Side-chain swaps in a nanobody designed against a HEPN domain protein

The target was a HEPN domain-containing protein from Persephonella: MREDLITLAERELNEVATLLNESFCDDGLVFHHLRNGVLYLLKALAEEYNLDYEGIESISDLVALIERKTTVKFPEYMQSIIDLEDIMVPDDCTTSICYDPEMYGDILDAVENLKEFVEKEIESL

The starting nanobody, numbered sequentially along its chain: EVQLVESGGGVVQPGGSLRLSCAASGSVSNVRSMAWYRQAPGKQRELVALITSGGYTLSADSVKGRFTISRVNAKDTVYLQMNSLRPEDTALYYCYMKKREGHHNLDYWGQGTLVTVSS

In silico complex, binder last:
């Protein structure tokens, strides 16, 4: 189960890499895949700590659950990842985004650091 | 309850500039993001610019390089600096705020301020 979640996270992050290599605009597809990848990483960590995350579908809520129920303390870059959720728009609005490497660079680096952090935390259990 | 009040709209010539302001009043705890949206007649409301509580900003492709969102945290006020205005920027501009209460997102909208760009 944990291994399946890491595999799902890697698939989502590979989609991000593919989309950004094509350098085009869309209606938030890169953000969608980034968010899903982060959720899978956090759920994988929650699974290793035997936490009940049923019904939790936000990055900030999963981070809070893990930090409240375990000794895990996420590094400072986690705030950049949490902020990713705050750019999701209401369903009745449109969005047209061109992906700018300068804007996304820190977030992409933070997500890679999170992946390594989660993998190391899981290995230490 | 939160109230959002926009100001700074008006009529301007192409190439001109305007600065929109949005002041929030009421309960402003747990604000996750603030944004500007716009809606032209007969069109769907669209994101113009957004700023998160962490300070990240995002602009729509159509306004990138011309519009800048900023926030003064101490005043719970967000601004939209609009430069190099074009007729297609004509729209009703809405201030938006996302708050988090427990596990729920709450969306707040202002009443809008009209921007008209015409010769």
């Amino acid at each position: 189960m944990r291994e399946d979640l890491i595999t799902l996270a890697e698939r989502e992050l590979n989609e991000v890499a593919t989309l950004l290599n094509e350098s085009f605009c869309d209606d938030g597809l890169v953000f969608h895949h980034l968010r899903n990848g982060v959720l899978y990483l956090l759920k994988a960590l929650a699974e290793e700590y035997n936490l009940d995350y049923e019904g939790i579908e936000s990055i900030s809520d999963l981070v809070a659950l893990i930090e409240r129920k375990t000794t895990v303390k996420f590094p400072e870059y986690m705030q950049s990842i949490i902020d990713l959720e705050d750019i999701m728009v209401p369903d009745d609005c449109t969005t047209s985004i061109c992906y700018d490497p300068e804007m996304y660079g820190d977030i992409l680096d933070a997500v890679e650091n999170l992946k390594e952090f989660v993998e190391k935390e899981i290995e230490s259990l | 309850e939160v109230q959002l009040v926009e100001s700074g709209g008006g009529v301007v010539q192409p190439g001109g500039s305007l600065r929109l302001s949005c002041a929030a009043s009421g309960s402003v705890s747990n604000v996750r993001s603030m944004a500007w949206y716009r809606q032209a007649p007969g069109k769907q409301r669209e994101l113009v610019a957004l700023i998160t509580s962490g300070g990240y900003t995002l602009s729509a492709d159509s306004v990138k390089g011309r519009f800048t969102i900023s926030r003064v945290n101490a005043k719970d006020t967000v601004y939209l600096q609009m430069n190099s205005l074009r007729p297609e920027d004509t729209a009703l501009y809405y201030c938006y705020m996302k708050k988090r209460e427990g596990h729920h997102n709450l969306d707040y909208w202002g009443q809008g301020t009209l921007v008209t760009v015409s010769s």

All structures and binding effects described here were computed, and none was measured.

1. The swap T52N changed a CDR2 threonine that hydrogen-bonded to the target's Asp83 and rested against Asp83 and Asp86. The calculation was essentially indifferent to it, and the starting design remained the parent sequence. Asn52 bonded to the backbone of Asp83, and binder Arg32 gained a salt bridge to that aspartate, while framework contacts with target Thr94 were lost. The gains and losses may have cancelled.

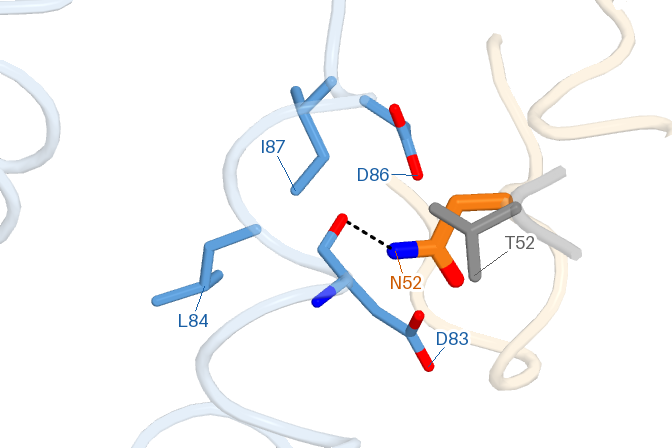
T52N beside target Asp83, Asp86 and Ile87, with the old side chain in gray, the new one in orange and the target residues in blue. Throughout, dashed lines are the polar contacts of just the one model drawn; the text counts only contacts that most of the models share.

2. This mutant combined T52D, G54D, Y56S and L58K in CDR2. Thr52 had bonded to target Asp83 and Gly54 had grazed it, while Tyr56 had bonded to target Ser80 and Leu58 had leaned on target Met103. The mutant was a poorer predicted binder and was set aside. It could not be placed reliably on the target. New carboxylates near Asp83 may have been repelled, although no single swap could be blamed.

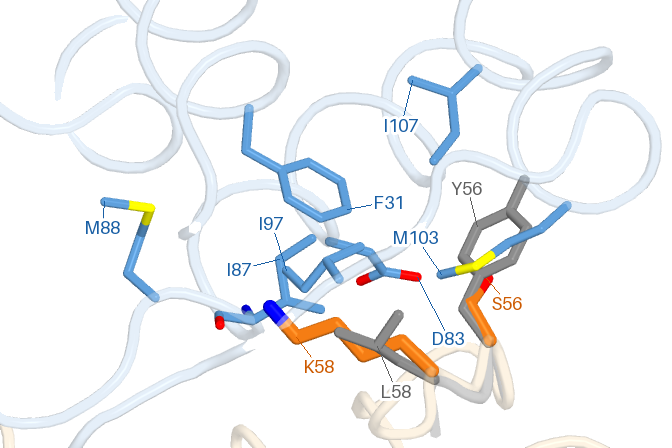
Y56S and L58K overlaid on the parent pose, near target Phe31, Asp83, Ile87 and Met103.

3. T52K put a lysine in place of the threonine lying against target Asp83 and Asp86. The calculation disfavored the swap, so Thr52 stayed. No dependable binding arrangement emerged. A positive charge might seem suited to these aspartates, but the tolerance of asparagine suggested that the site had room only for a short side chain.

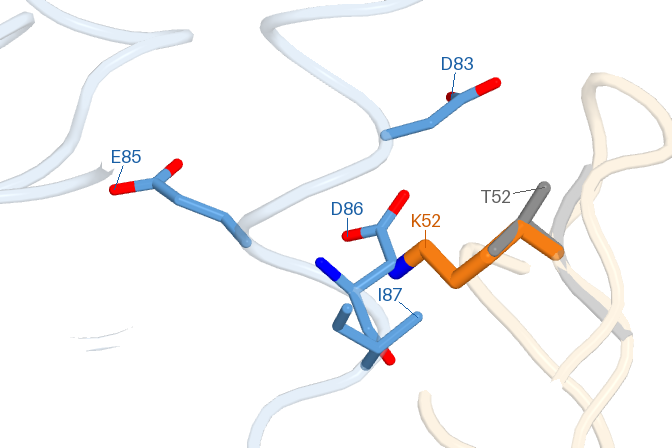
T52K overlaid on the parent pose, with target Asp83, Glu85, Asp86 and Ile87.

4. In CDR1, S33R replaced a serine that touched target Asp86 and hydrogen-bonded to its backbone. By the model, this mutant was less likely to bind, and it was dropped. Its position on the target was uncertain. Serine had sat close to the target's main chain, where arginine was probably too bulky to profit from its charge.

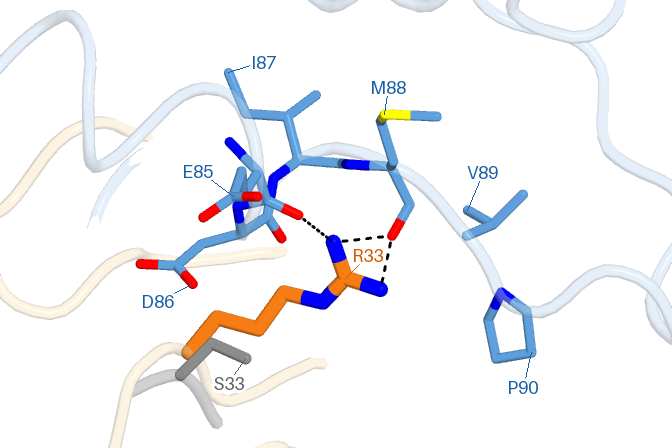
S33R beside the target stretch from Glu85 to Pro90.

5. G102I added a branched hydrophobic side chain at a CDR3 glycine that had no persistent contact with the target. Predicted affinity was about the same, and the parent sequence was retained. Ile102 likewise found no lasting partner, which probably explained the small effect. Elsewhere, binder Arg32 gained a salt bridge to target Asp83 without evident benefit.

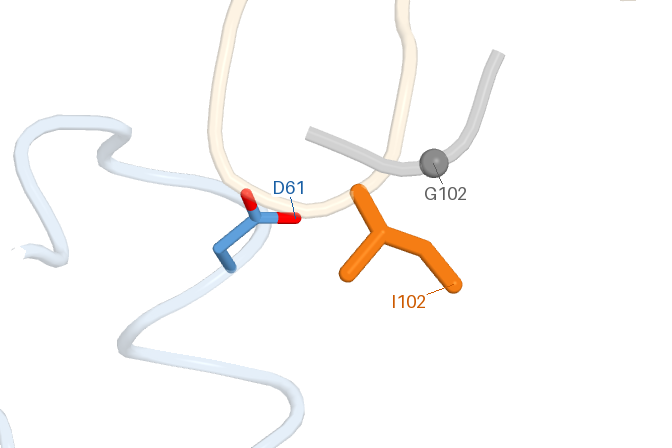
G102I shown with the target's Asp61.

6. D107E lengthened a CDR3 aspartate that only brushed target Pro90. The swap was favored by the calculation and entered the parent sequence. Glu107 itself made no steady contact, but binder Tyr56 gained a hydrogen bond to target Asp106, binder Leu58 met target Tyr99, and binder Ser59 paired backbones with target Cys98. Other contacts lapsed, including the bond from binder Ser33 to target Asp86. Any benefit seemed indirect, since nothing at the swapped position explained it.

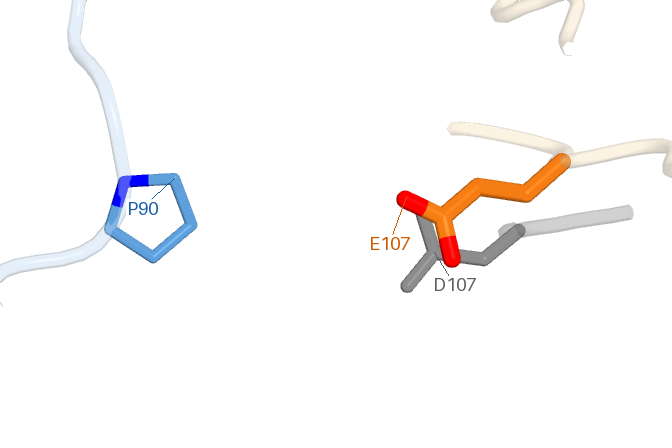
D107E shown with the target's Pro90.

7. Y56R replaced the CDR2 tyrosine, which now lay against target Met103, Asp106 and Ile107 and hydrogen-bonded to Asp106. This mutant was a far better predicted binder and became the parent sequence. Arg56 formed salt bridges with target Asp83 and Asp106, bonded to the backbone of Met103 and kept the contact with Ile107. Binder Ser33 also recovered its bond to target Asp86. Arginine probably suited the site because its guanidinium group could span the aspartates while its aliphatic stem preserved some of the ring's packing.

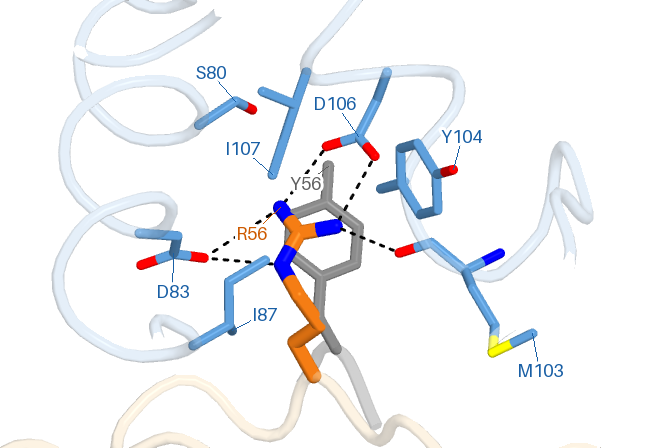
Y56R among target Asp83, Ile87, Met103, Asp106 and Ile107.

8. S33A, G54R, L58R and S59N were made together. Ser33 had bonded to the backbone of target Asp86, and Gly54 had lacked a steady partner. Leu58 had nestled among target Phe31, Ile87, Ile97 and Met103, with Ser59 just reaching the latter two. The combination was expected to enhance affinity, and all four swaps were carried forward. Arg54 lay against target Gln79 and formed a salt bridge with Asp83. Arg58 paired with target Asp27 and Asp92, bonded to the backbone of Ile87 and still touched Phe31. Ala33 and Asn59 made only glancing contacts, while framework Arg45 gained a salt bridge to target Asp91. Better charge complementarity was the likely reason, though no swap was tested alone.

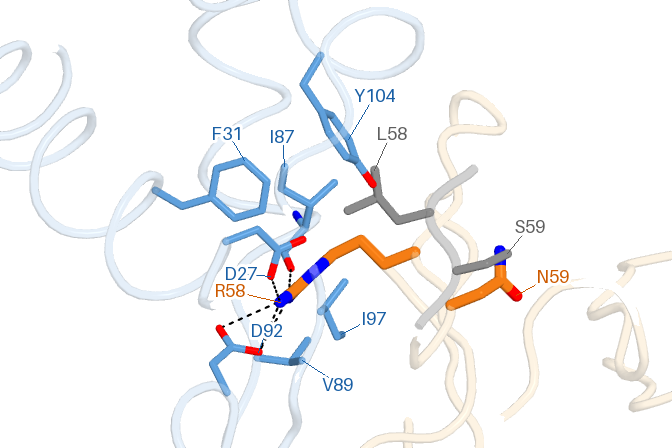
L58R and S59N near target Asp27, Phe31, Ile87, Asp92 and Ile97.

9. R100W exchanged the CDR3 arginine that formed a salt bridge with the target's Asp61 for tryptophan. The calculation strongly disfavored this mutant, and the parent sequence stood. The model gave no trustworthy complex. An indole cannot replace the charge pairing, and its rigid bulk may have added to the cost.

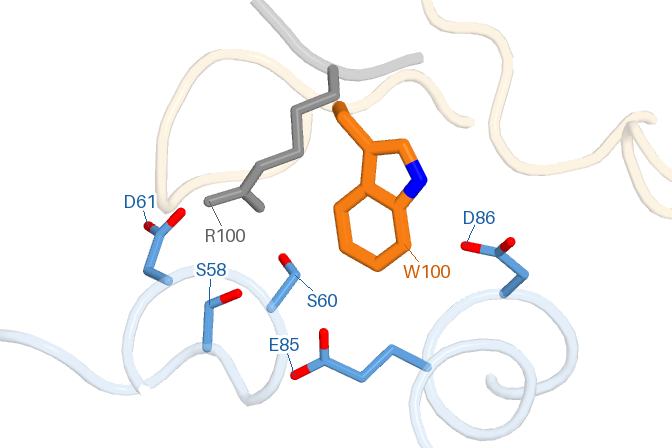
R100W overlaid on the parent pose, near target Ser58, Ser60 and Asp61.

10. The swaps R54H, T57E, K98W and R100L spanned CDR2 and CDR3. Arg54 and Arg100 had paired with target Asp83 and Asp61, respectively. The backbone of Thr57 had bonded to target Tyr104, and Lys98 had bonded to the main chain of target Glu85 and Met88. The mutant was much less likely to bind, by the model, and was discarded. Its contacts could not be assigned with confidence. Removing three basic side chains while adding an acidic one plausibly spoiled the match to an acidic surface.

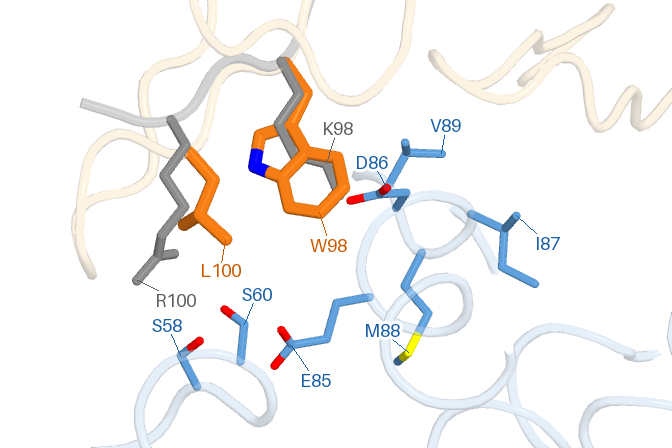
K98W and R100L overlaid on the parent pose, with target Ser60, Glu85, Asp86 and Met88.

11. R32L placed leucine at the CDR1 arginine that lay along target Asp86 and formed a salt bridge with it. The swap was expected to reduce affinity sharply, so Arg32 was kept. No reliable pose was found. Leucine offers a carboxylate neither charge nor hydrogen bonds, and this single swap suggested that the pairing with Asp86 was an anchor.

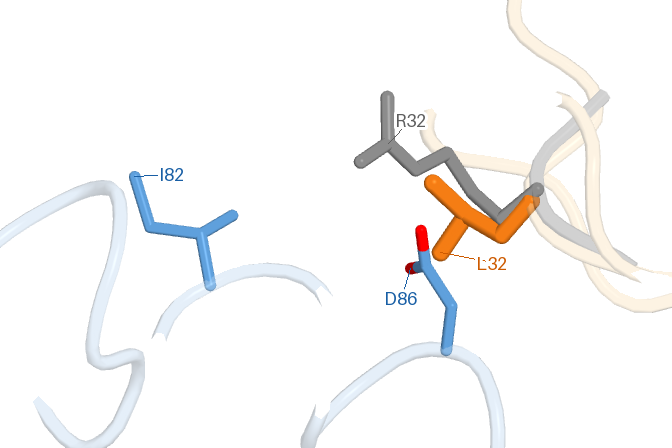
R32L overlaid on the parent pose, beside target Ile82 and Asp86.

12. R32L, R54D, R56S and R58K replaced four arginines, which between them had engaged target Asp86, Asp83, Asp106, Asp27 and Asp92. The result was a far poorer predicted binder, and none of the swaps was adopted. The model could not settle the mutant on the target. Lost salt bridges and a reversed charge near Asp83 were likely causes. Because R32L had been so costly alone, the result did not show whether lysine could serve at position 58.

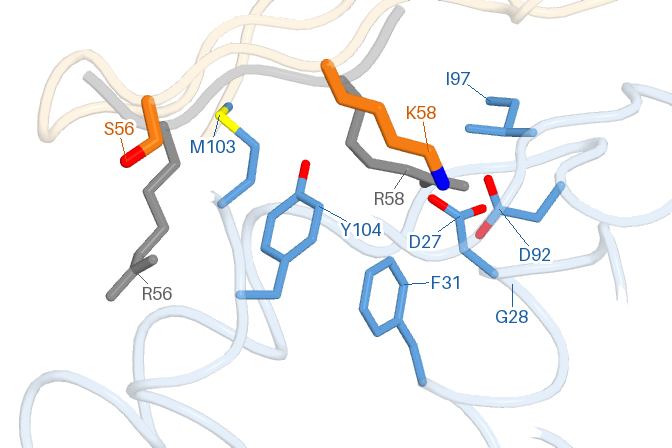
R58K and R56S overlaid on the parent pose, near target Asp27, Phe31, Asp92 and Met103.

13. R100H substituted histidine for the arginine paired with target Asp61. The model made this mutant less likely to bind, and the parent sequence was unchanged. His100 merely skimmed target Ser60, and the salt bridge was gone. Shorter and mostly neutral, histidine probably lacked both the reach and the charge required, although it cost less than the bulkier tryptophan.

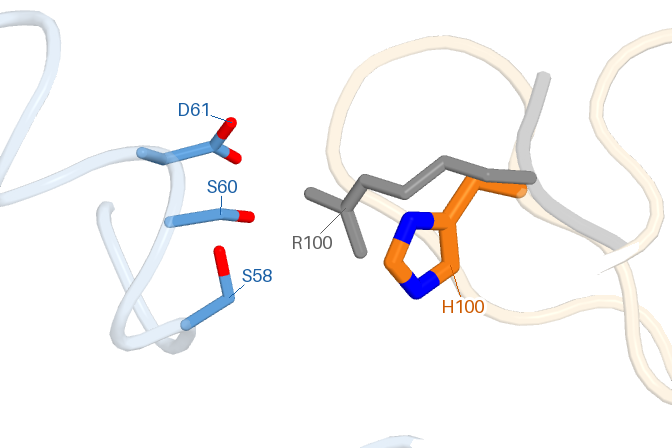
R100H beside target Ser58, Ser60 and Asp61.

14. A33S, R56Y, R58L and E107D restored four starting residues. Ala33 had lightly touched target Asp86, and Glu107 rested on target Pro90 in this parent. Arg56 had bridged target Asp83 and Asp106, and Arg58 had bridged Asp27 and Asp92. The reversions were heavily disfavored by the calculation and were not kept. Ser33 regained its bond to the Asp86 backbone, but Tyr56 and Leu58 only leaned on target Met103 and Ile97, respectively, and binder Asp107 had no steady partner. The lost salt bridges probably dominated, in keeping with the effect of Y56R alone.

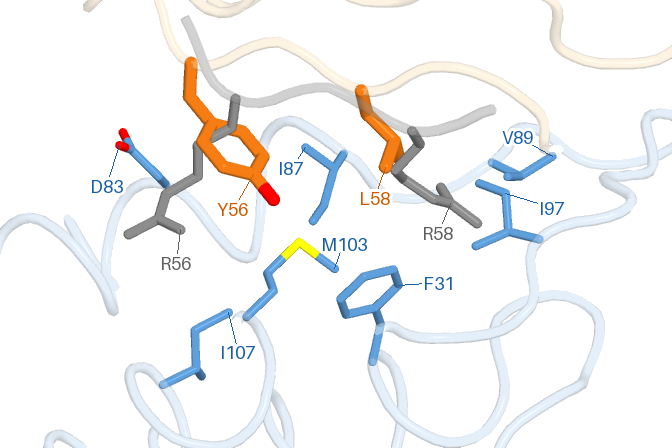
R58L and R56Y among target Phe31, Asp83, Ile97 and Met103.

15. This mutant carried R54N, T57V, Y96F and E107D. Arg54 had paired with target Asp83, and the Thr57 backbone had bonded to target Tyr104. Tyr96 had covered target Val89 and Pro90, with Glu107 also against the proline. The set was expected to reduce affinity and was left behind. Asn54 held Asp83 by a hydrogen bond in place of the salt bridge, and Phe96 kept Pro90 but lost Val89. The binder's Val57 and Asp107 made only faint contacts. Several small losses may have added up.

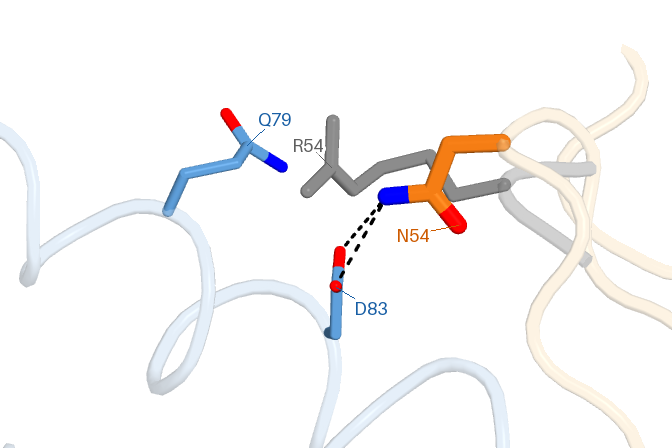
R54N beside target Gln79 and Asp83.

16. R32N, R56S, K98Y and R100H altered all three CDRs. The arginines had formed salt bridges with target Asp86, Asp83, Asp106 and Asp61, and Lys98 had bonded to the target backbone at Glu85 and Met88. By the model, binding became far less likely, and the parent sequence was retained. No credible complex was obtained. Loss of positive charge again offered an explanation, although the share due to Lys98 could not be separated.

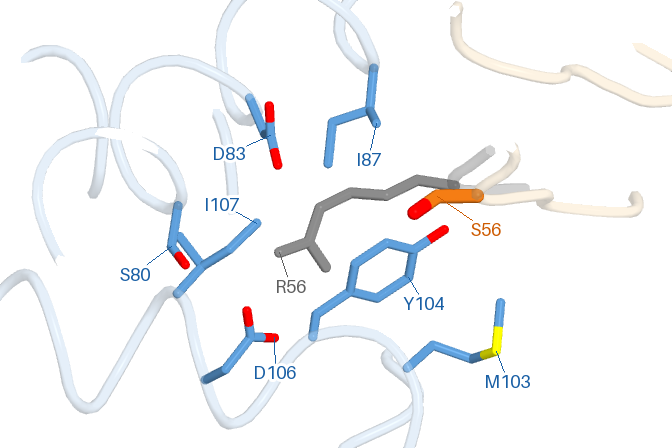
R56S overlaid on the parent pose, near target Asp83, Met103, Asp106 and Ile107.

17. Y96G removed the CDR3 aromatic ring that lay over target Val89 and Pro90. The mutant was a much poorer predicted binder, and Tyr96 stayed. Gly96 scarcely reached target Met88, and the nanobody shifted on the target. Binder Arg58 gained salt bridges to target Asp83 and Asp106, while framework Tyr37, Arg45 and Leu47 lost contacts with target Pro90, Asp91 and Val89, respectively. The ring probably seated this target loop against the nanobody, and new charge pairs did not make up for its absence.

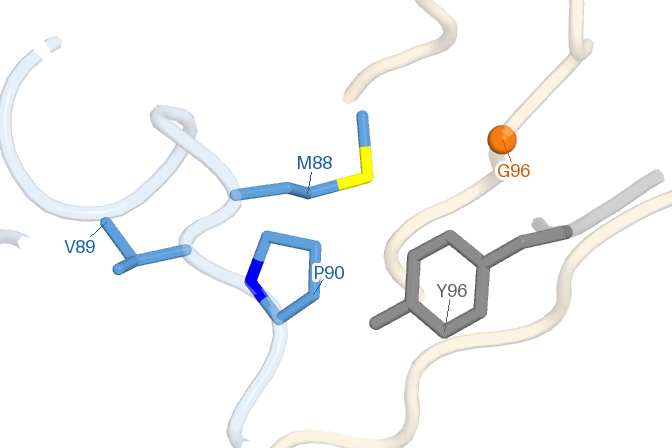
Y96G beside target Met88, Val89 and Pro90.

The best design overall was mutant 8, a far better predicted binder than the start, with a confidently modelled interface. It carried S33A, G54R, Y56R, L58R, S59N and D107E: EVQLVESGGGVVQPGGSLRLSCAASGSVSNVRAMAWYRQAPGKQRELVALITSRGRTRNADSVKGRFTISRVNAKDTVYLQMNSLRPEDTALYYCYMKKREGHHNLEYWGQGTLVTVSS

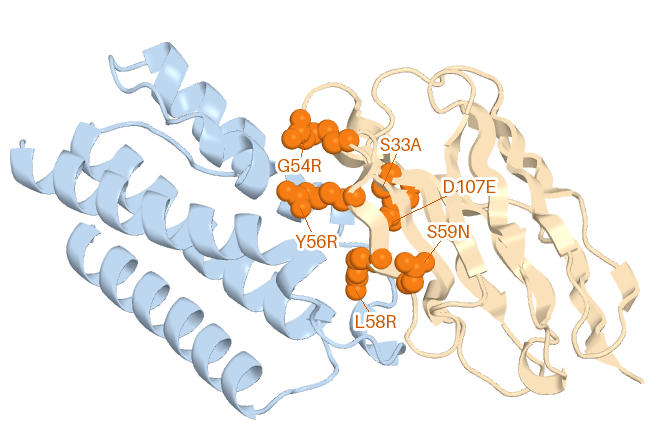
The whole final complex, with the target in pale blue, the binder in pale orange and the side chains that differ from the start as orange spheres.

Against this target, the predictions favored long, positively charged side chains placed where they could reach aspartates. Single swaps supported binder Arg56 between target Asp83 and Asp106, binder Arg32 at target Asp86, and binder Arg100 at target Asp61. The binder's Arg54, Arg58 and Lys98 fitted the same pattern but were changed only in combinations. The model also favored an aromatic ring at binder position 96 over target Val89 and Pro90, with framework Tyr37, Arg45, Leu47 and Trp109 lining the same loop. Glutamate was preferred to aspartate at binder position 107, for no clear structural reason.

Positive charge was not favored everywhere: binder positions 33 and 52 lay close to the target and did better with small, neutral residues. The changes to avoid, by these predictions, were crowding those two sites with long side chains, neutralizing the anchoring arginines, removing the ring at position 96 and, less certainly, adding acidic residues to CDR2.